# Reading the interface between a nanobody and a protein adenylyltransferase

The target is a protein adenylyltransferase, or possibly one domain of it.

Target sequence: MITLEDARRVIREHFDELRKLYGVKDIEIFGSYARNEQRTDSDLDLLVEFEQPVGLLTISMLQVHLSELLGVEVDVVPKNSLRKELWDEVSREAVKV

Starting nanobody, numbered sequentially along the chain: QVQLVESGGGSVQAGGSLRLSCAASGSTSSIKAYGWFRQAPGKEREGVAALMPKYGLTYYANSVKGRFTVSLDNAKNTVYLQMNSLKPEDTALYYCAASTGKVRRALAPSQYAYWGQGTQVTVSA

Computed backbone of the complex, before any changes:
């Protein structure tokens, strides 16, 4: 696993590319990385807002791109797909990139 | 092709320090990640630390975080593992590895195509 700070830095450095290729408007980190509880096999959980609605292919391509950029497995959750039961937990822990 | 040669292993008492070195030769400009792995008897090989040079990313297993530091000397094509506060549980054969391909899990052995012969680290209670 990498540090939260390294993940934020690298994503920020490439944000213009992510916006151009995938329509990314905003990214937040949540889950074990946001809590500094990540293990060697933990995914990096990202909450992503898009400028326009995107399909599963775009989400999959973004996941692969970020995973290869960061050297960890990335799980992309579109912000509009977040289940209501998780809103309070995710909002409380999420860290803006 | 990439060749990797580890050195610096040995025996030390708990609480001590060792520094492992891994000299890389061949197509070293193609290397996208270096990794340190270890295998204790009866256990599977596990990732210990890794480094992706392009963006300065470092990776540590939870069991070694805060005690071990991975670093790279680009001029010498040599990656290091500084191991401090050693515990008997750190006893293992330590391997250096390199990848020239895509890396999606820097601490996973399956991501690495090139491996050294290994250097033994033994930590006595």
């Amino acid at each position: 696993m990498i540090t939260l700070e390294d993940a934020r830095r690298v994503i920020r450095e490439h944000f213009d590319e992510l916006r151009k290729l995938y329509g990314v408007k905003d990214i937040e980190i949540f889950g074990s990385y946001a809590r500094n509880e990540q293990r060697t096999d933990s995914d990096l959980d990202l909450l992503v807002e898009f400028e326009q609605p995107v399909g599963l292919l775009t989400i999959s391509m973004l996941q692969v791109h970020l995973s290869e950029l960061l050297g960890v497995e990335v799980d992309v959750v579109p912000k509009n797909s977040l289940r209501k039961e998780l809103w309070d937990e995710v909002s409380r822990e999420a860290v803006k990139v | 092709q990439v060749q990797l040669v580890e050195s610096g292993g040995g025996s030390v008492q708990a609480g001590g320090s060792l520094r492992l070195s891994c000299a890389a030769s061949g197509s070293t400009s193609s290397i996208k990640a270096y990794g340190w792995f270890r295998q204790a008897p009866g256990k599977e090989r596990e990732g210990v630390a890794a480094l992706m040079p392009k963006y300065g990313l470092t990776y540590y297993a939870n069991s070694v975080k805060g005690r071990f530091t991975v670093s790279l000397d680009n001029a010498k094509n040599t990656v290091y593992l500084q191991m401090n506060s050693l515990k008997p549980e750190d006893t293992a054969l330590y391997y250096c590895a390199a990848s020239t391909g895509k890396v999606r899990r820097a601490l996973a052995p399956s991501q690495y195509a090139y491996w050294g012969q290994g250097t033994q680290v033994t930590v006595s209670a």

Every structure and verdict here comes from computation, not from measured binding.

## 1. Arg105Gln + Leu107Phe

In the binder's CDR3, Arg105 rests against the target's Glu73, and Leu107 against its Thr40. What happens if one loses its charge and the other becomes aromatic?

Computed binding goes down, so the starting design remains the running best. The candidate has no reliable docked position. Losing a positive charge beside Glu73 could be responsible, as could crowding near Thr40.

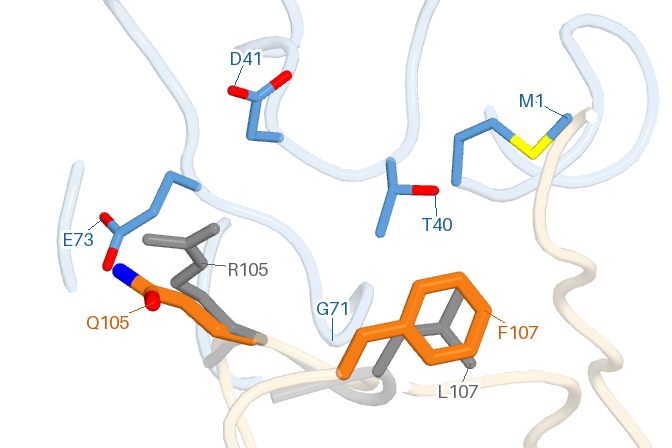
Arg105Gln + Leu107Phe, overlaid on the earlier pose near target Thr40 and Glu73, with old side chains gray, new ones orange and target residues blue. Here and below, any dashes link polar atoms that lie close in one sampled model; only those that persist from model to model count as bonds in the text.

## 2. Gly56Asp + Thr58Lys

In CDR2, Gly56 only grazes the target's Arg9, while Thr58 brushes its Met1, Ile2 and Asp6. Do charges matter at such peripheral positions?

The pair is predicted to be advantageous and joins the running best. Both new residues remain marginal contacts, although the binder's framework Asn62 now leans on target Arg39. Each new charge lies near an opposite one, Asp56 by Arg9 and Lys58 by Asp6, so longer-range attraction may help. No salt bridge appears to confirm this.

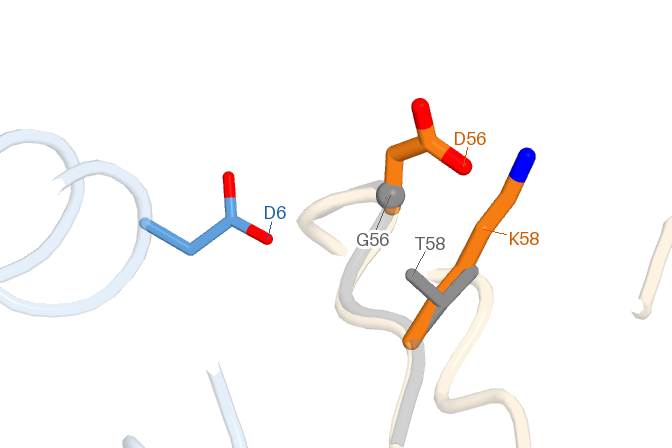
Gly56Asp + Thr58Lys, shown with target Asp6.

## 3. Leu57Tyr

CDR2's Leu57 sits against the target's helical residues Asp6, Val10 and Leu70. How does this largely hydrophobic patch take to a tyrosine?

The swap is predicted to be severely damaging, and leucine stays. No credible complex emerges. Since only one residue changes, the effect belongs to position 57, where a long, rigid ring probably cannot fit the space between the helices.

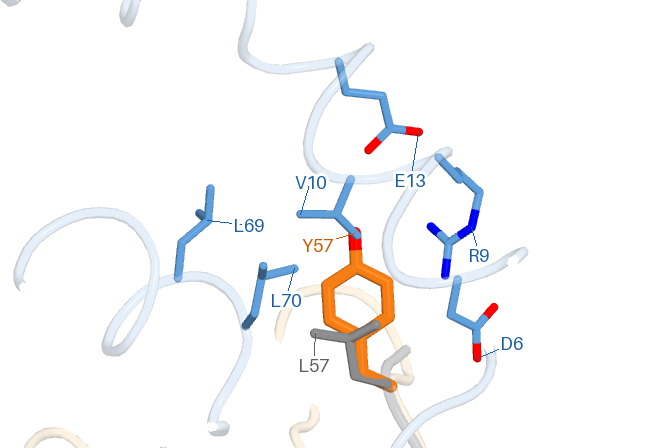
Leu57Tyr, overlaid on the earlier pose among target Asp6, Val10 and Leu70.

## 4. Val103His + Leu107Thr

CDR3's Val103 skims the target's Ser67, Glu68 and Gly71, and Leu107 meets its Thr40. What comes of making both more polar?

Computed binding falls steeply, and neither swap is kept. With no dependable pose, we can only speculate that histidine disturbs the loop or that threonine gives up useful packing.

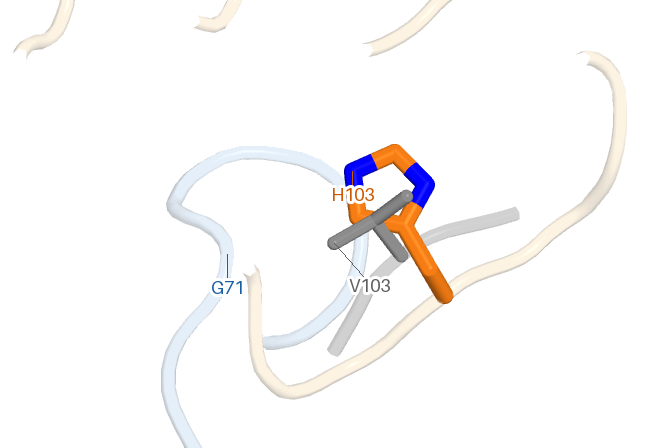
Val103His, shown with target Gly71.

## 5. Tyr55Asn

CDR2's Tyr55 lies against the target's Val10, His14 and Leu69, hydrogen-bonds to His14, and uses its backbone to bond with Arg9. What does a much smaller amide do here?

Computed binding goes up, and Asn55 enters the running best. It gives up His14 but retains the Arg9 bond and Val10 contact, and adds a hydrogen bond to the backbone of Leu69. The binder's Asp56 now also bonds to Arg9 through its backbone. A short polar side chain may let the loop settle more closely, which appears to outweigh the ring's wider contact.

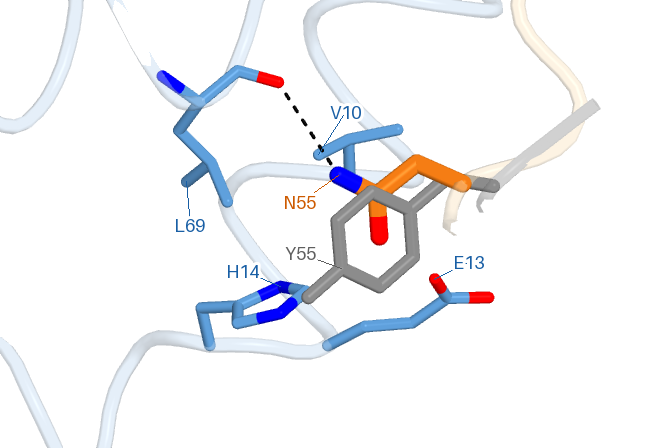
Tyr55Asn, shown with target Val10, His14 and Leu69.

## 6. Asn55His + Ala106Gln

Asn55 has the contacts just described, and CDR3's Ala106 makes a backbone-to-backbone hydrogen bond with the target's Gly71. How do larger polar residues fare at these sites?

They are predicted to be highly damaging, leaving the running best unchanged. The binder cannot be placed with confidence. Histidine may miss asparagine's bond to Leu69, or glutamine may crowd a spot where two backbones meet.

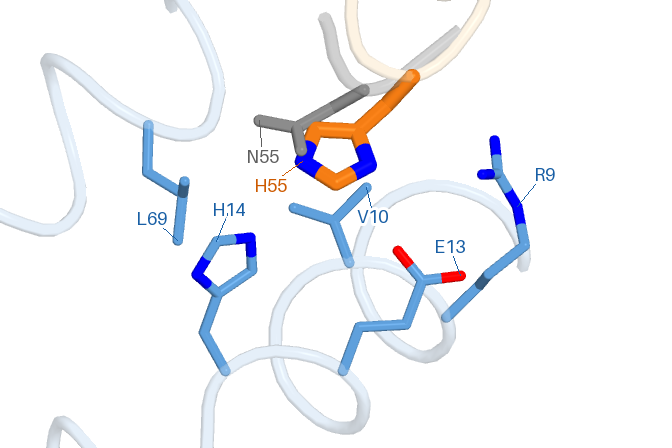
Asn55His, shown with target Arg9, Val10, His14 and Leu69.

## 7. Arg104Val + Arg105Tyr

CDR3's Arg104 lies along the target's Val64, Ser67 and Glu68, and its backbone bonds with those of Val72 and Glu73. Arg105 also touches Glu73. What if both arginines become uncharged residues?

Down goes computed binding, by a wide margin, and the arginines stay. No trustworthy pose is found. Valine could in principle make the same backbone bonds, so the likelier losses are arginine's reach and its attraction to an acidic surface.

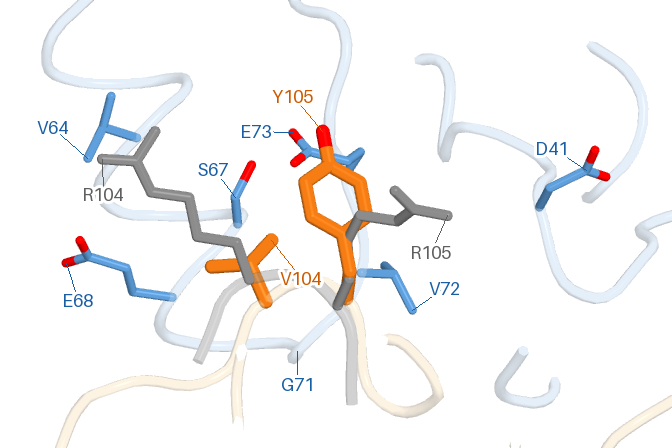
Arg104Val + Arg105Tyr, overlaid on the earlier pose near target Val64, Ser67, Glu68 and Glu73.

## 8. Val103Asp + Arg105Phe

The binder's Val103 sits at the fringe of the target's Ser67, Glu68 and Gly71, with Arg105 against Glu73. How does the loop respond to an acid and an aromatic ring?

This candidate is predicted to be strongly damaging and is dropped. Its docking is too uncertain to read. Both swaps make CDR3 less positive near the target's glutamates, a plausible cause, though we cannot apportion it between them.

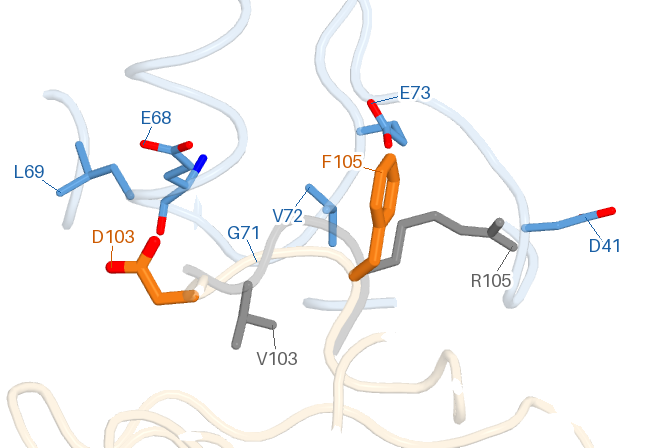
Val103Asp + Arg105Phe, overlaid on the earlier pose near target Glu68 and Glu73.

## 9. Leu57Ile

The binder's Leu57 still contacts the target's Asp6, Val10 and Leu70. Does it matter where the side chain branches?

Here it does: computed binding goes down, and leucine is retained. Ile57 reaches target Ile2 but loses Leu70. Binder Asn55 also slips off Val10, and Asn62 loses its contact with Arg39 and its bond to Thr40's backbone. Branching nearer the backbone seems to shift the whole fit in this setting.

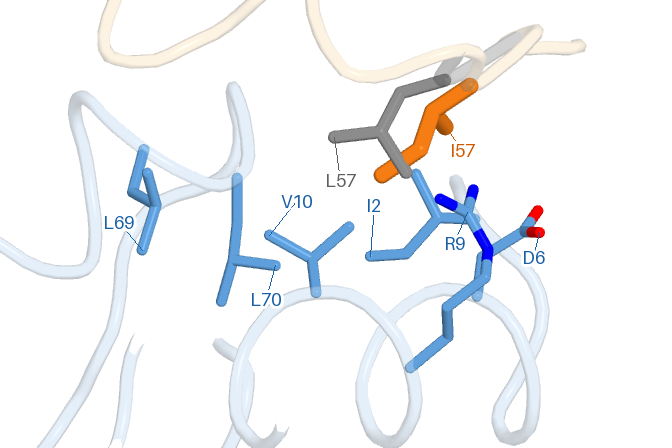
Leu57Ile, shown with target Ile2, Asp6, Val10 and Leu70.

## 10. Met52Ile + Tyr59Asn

In CDR2, Met52 lightly touches the target's Glu68, Leu69 and Gly71. Tyr59 covers its Ile2, Leu70, Gly71 and Val72, and hydrogen-bonds to Leu70's backbone. What follows from shortening both?

The combination is predicted to be advantageous, and both swaps carry forward. Ile52 remains peripheral, while Asn59 nestles against target Met1 and Ile2 and bonds to Met1's backbone.

Other binder residues adjust too. Leu57 trades Asp6 for Ile2, Ala106 settles against Gly71, and Asn62 rests on Thr40 as Leu107 withdraws from it. Removing the ring may allow closer seating, but neither swap is tested alone.

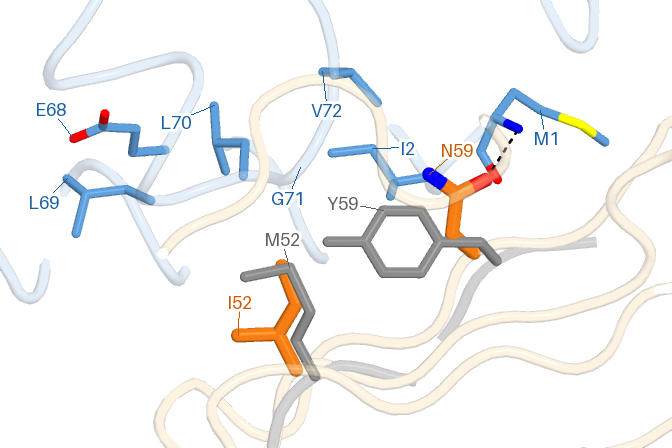
Met52Ile + Tyr59Asn, shown with target Met1, Ile2, Leu70 and Gly71.

## 11. Val103Arg + Ala106Tyr

The binder's Val103 remains on the margin near the target's Glu68, while Ala106 both touches and bonds with Gly71. What do an extra positive charge and a large ring bring?

Computed binding drops sharply, so both are discarded. No convincing pose remains. Arginine might seem suited to Glu68, but tyrosine may have no room against Gly71, and the pairing hides each one's effect.

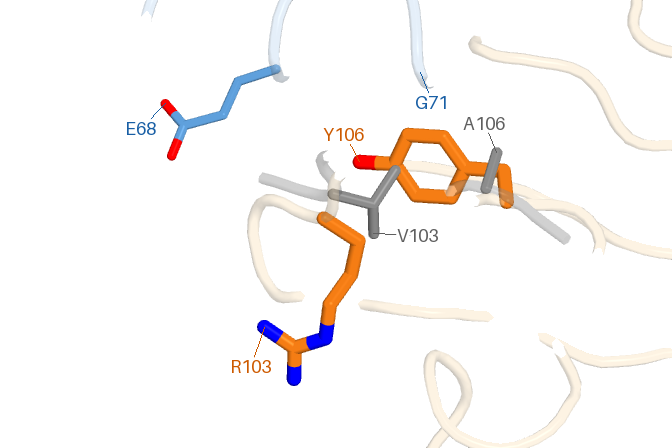
Val103Arg + Ala106Tyr, shown with target Glu68 and Gly71.

## 12. Asn55Met + Leu57Lys

The binder's Asn55 bonds with the target's Arg9 and Leu69 and touches Val10, while Leu57 contacts Ile2, Val10 and Leu70. What if the polar site turns hydrophobic and the hydrophobic site turns charged?

The result is predicted to be very damaging, and the running best stands. The complex has no well-defined arrangement. Methionine lacks asparagine's hydrogen-bonding amide, and lysine would bring a charge among oily side chains. Either could be costly.

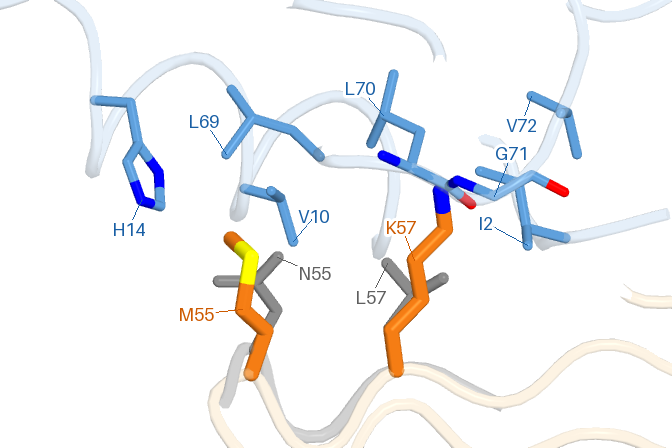
Asn55Met + Leu57Lys, overlaid on the earlier pose near target Ile2, Val10, Leu69 and Leu70.

## 13. Lys54Ala + Leu57Ile

CDR2's Lys54 has no consistent contact with the target, and Leu57 lies on the target's Ile2, Val10 and Leu70. How does isoleucine fare in this company?

Computed binding rises, and both swaps join the running best. Ala54 makes no stable contact either, while Ile57 preserves leucine's partners, including the Leu70 it lost in candidate 9. The contacts do not explain the gain. The intervening swaps at 52 and 59 may accommodate isoleucine, or Ala54 may help indirectly.

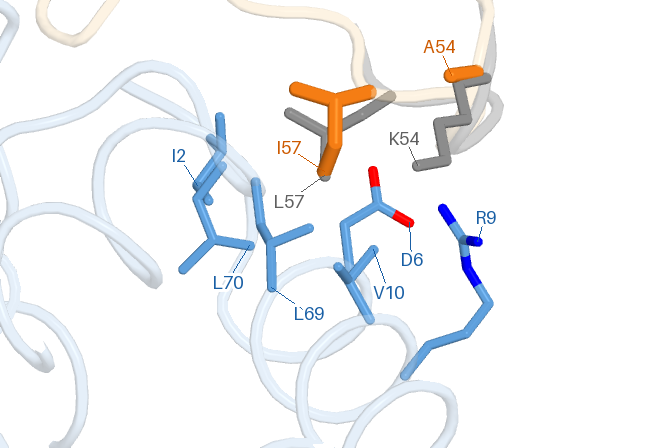
Lys54Ala + Leu57Ile, shown with target Ile2, Val10 and Leu70.

## 14. Asn55Tyr + Asp56Gly

The binder's Asn55 and Asp56 both bond to the target's Arg9 through their backbones, and Asn55 also engages Val10 and Leu69. What happens when the starting residues return?

The reversal is predicted to be damaging and is not kept. Tyr55 holds on to Arg9 and spreads over Val10, His14 and Leu69, but the bond to Leu69's backbone disappears. Gly56 merely brushes Arg9, and binder Ile57 loses Ile2. As in candidate 5, well-placed hydrogen bonds seem to count for more than aromatic coverage.

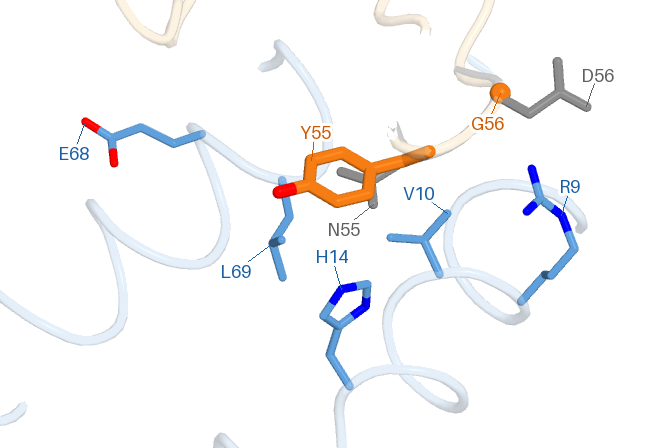
Asn55Tyr + Asp56Gly, shown with target Arg9, Val10, His14 and Leu69.

## 15. Asn55Thr + Leu107Tyr

The binder's Asn55 bonds with the target's Arg9 and Leu69 beside Val10, while Leu107 now only skims Met1 and Thr40. What do two hydroxyl-bearing residues offer?

Computed binding goes down, and the running best is unchanged. Yet Thr55 keeps asparagine's bonds and adds packing on Leu69, and Tyr107 lies against target Thr40 and Asp41. Binder Ile57 and Arg104 also pick up Asp6 and Glu68, respectively.

The losses are elsewhere: binder Asn59 no longer bonds to Gly71's backbone, and Asn62's backbone lets go of Thr40. The added packing may come at the expense of these bonds.

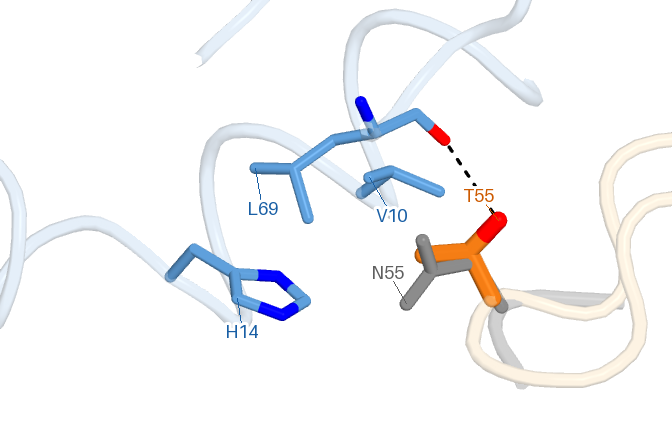
Asn55Thr, shown with target Val10, His14 and Leu69.

## 16. Ile57Tyr + Arg104Trp

The binder's Ile57 contacts the target's Ile2, Val10 and Leu70. Arg104 lies on Val64 and Ser67, pairs its backbone with Val72 and Glu73, and forms a salt bridge with Glu73. How do large aromatics fare at both sites?

They are predicted to be severely damaging, and neither is adopted. No reliable pose results. Tyr57 was already very costly alone in candidate 3, so tryptophan's share is unknown, although it cannot make the salt bridge.

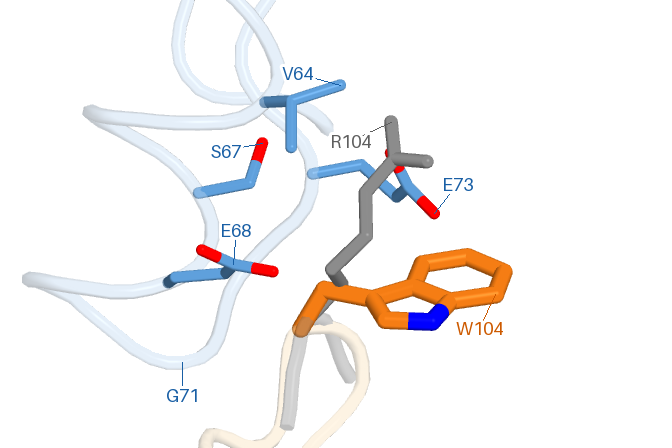
Arg104Trp, overlaid on the earlier pose near target Val64, Ser67 and Glu73.

## What the predictions favor

The best design overall is candidate 13: QVQLVESGGGSVQAGGSLRLSCAASGSTSSIKAYGWFRQAPGKEREGVAALIPANDIKNYANSVKGRFTVSLDNAKNTVYLQMNSLKPEDTALYYCAASTGKVRRALAPSQYAYWGQGTQVTVSA

It carries Met52Ile + Lys54Ala + Tyr55Asn + Gly56Asp + Leu57Ile + Thr58Lys + Tyr59Asn, all in CDR2. Its computed binding is far above that of the start, and its interface is modelled with confidence.

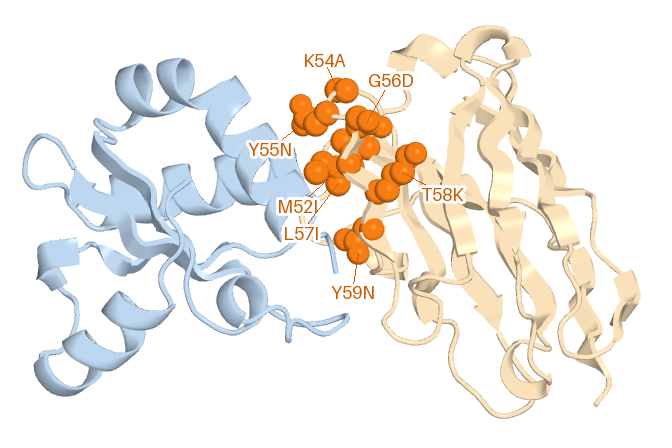
The whole final complex, with the target pale blue, the binder pale orange and side chains that differ from the start as orange spheres.

In CDR2, the predictions favor compact side chains. Position 55 suits a small polar residue that bonds to the backbone of target Leu69, with asparagine the best supported. The main chain at 55 and 56 holds target Arg9. Position 57 wants a branched aliphatic residue against target Ile2, Val10 and Leu70, the choice of leucine or isoleucine apparently depending on context. Asn59, introduced alongside Ile52, bonds to the backbones of target Met1 and Gly71.

The framework contributes as well, although it is never varied. Binder Tyr60 and Lys65 engage target Met1, and Asn62 bonds with the loop containing Gln38 and Thr40.

In CDR3, the predictions favor keeping long, positive side chains: Lys102 against target Glu68, and Arg104 and Arg105 in salt bridges with Glu73. The backbones of Arg104 and the small Ala106 pair with the target's Gly71 to Glu73 stretch.

The clearest thing to avoid is tyrosine at 57. Judging from paired swaps only, it also seems wise to avoid a charge at 57, bulk at 106, less positive charge in CDR3, and extra packing that costs hydrogen bonds to the target.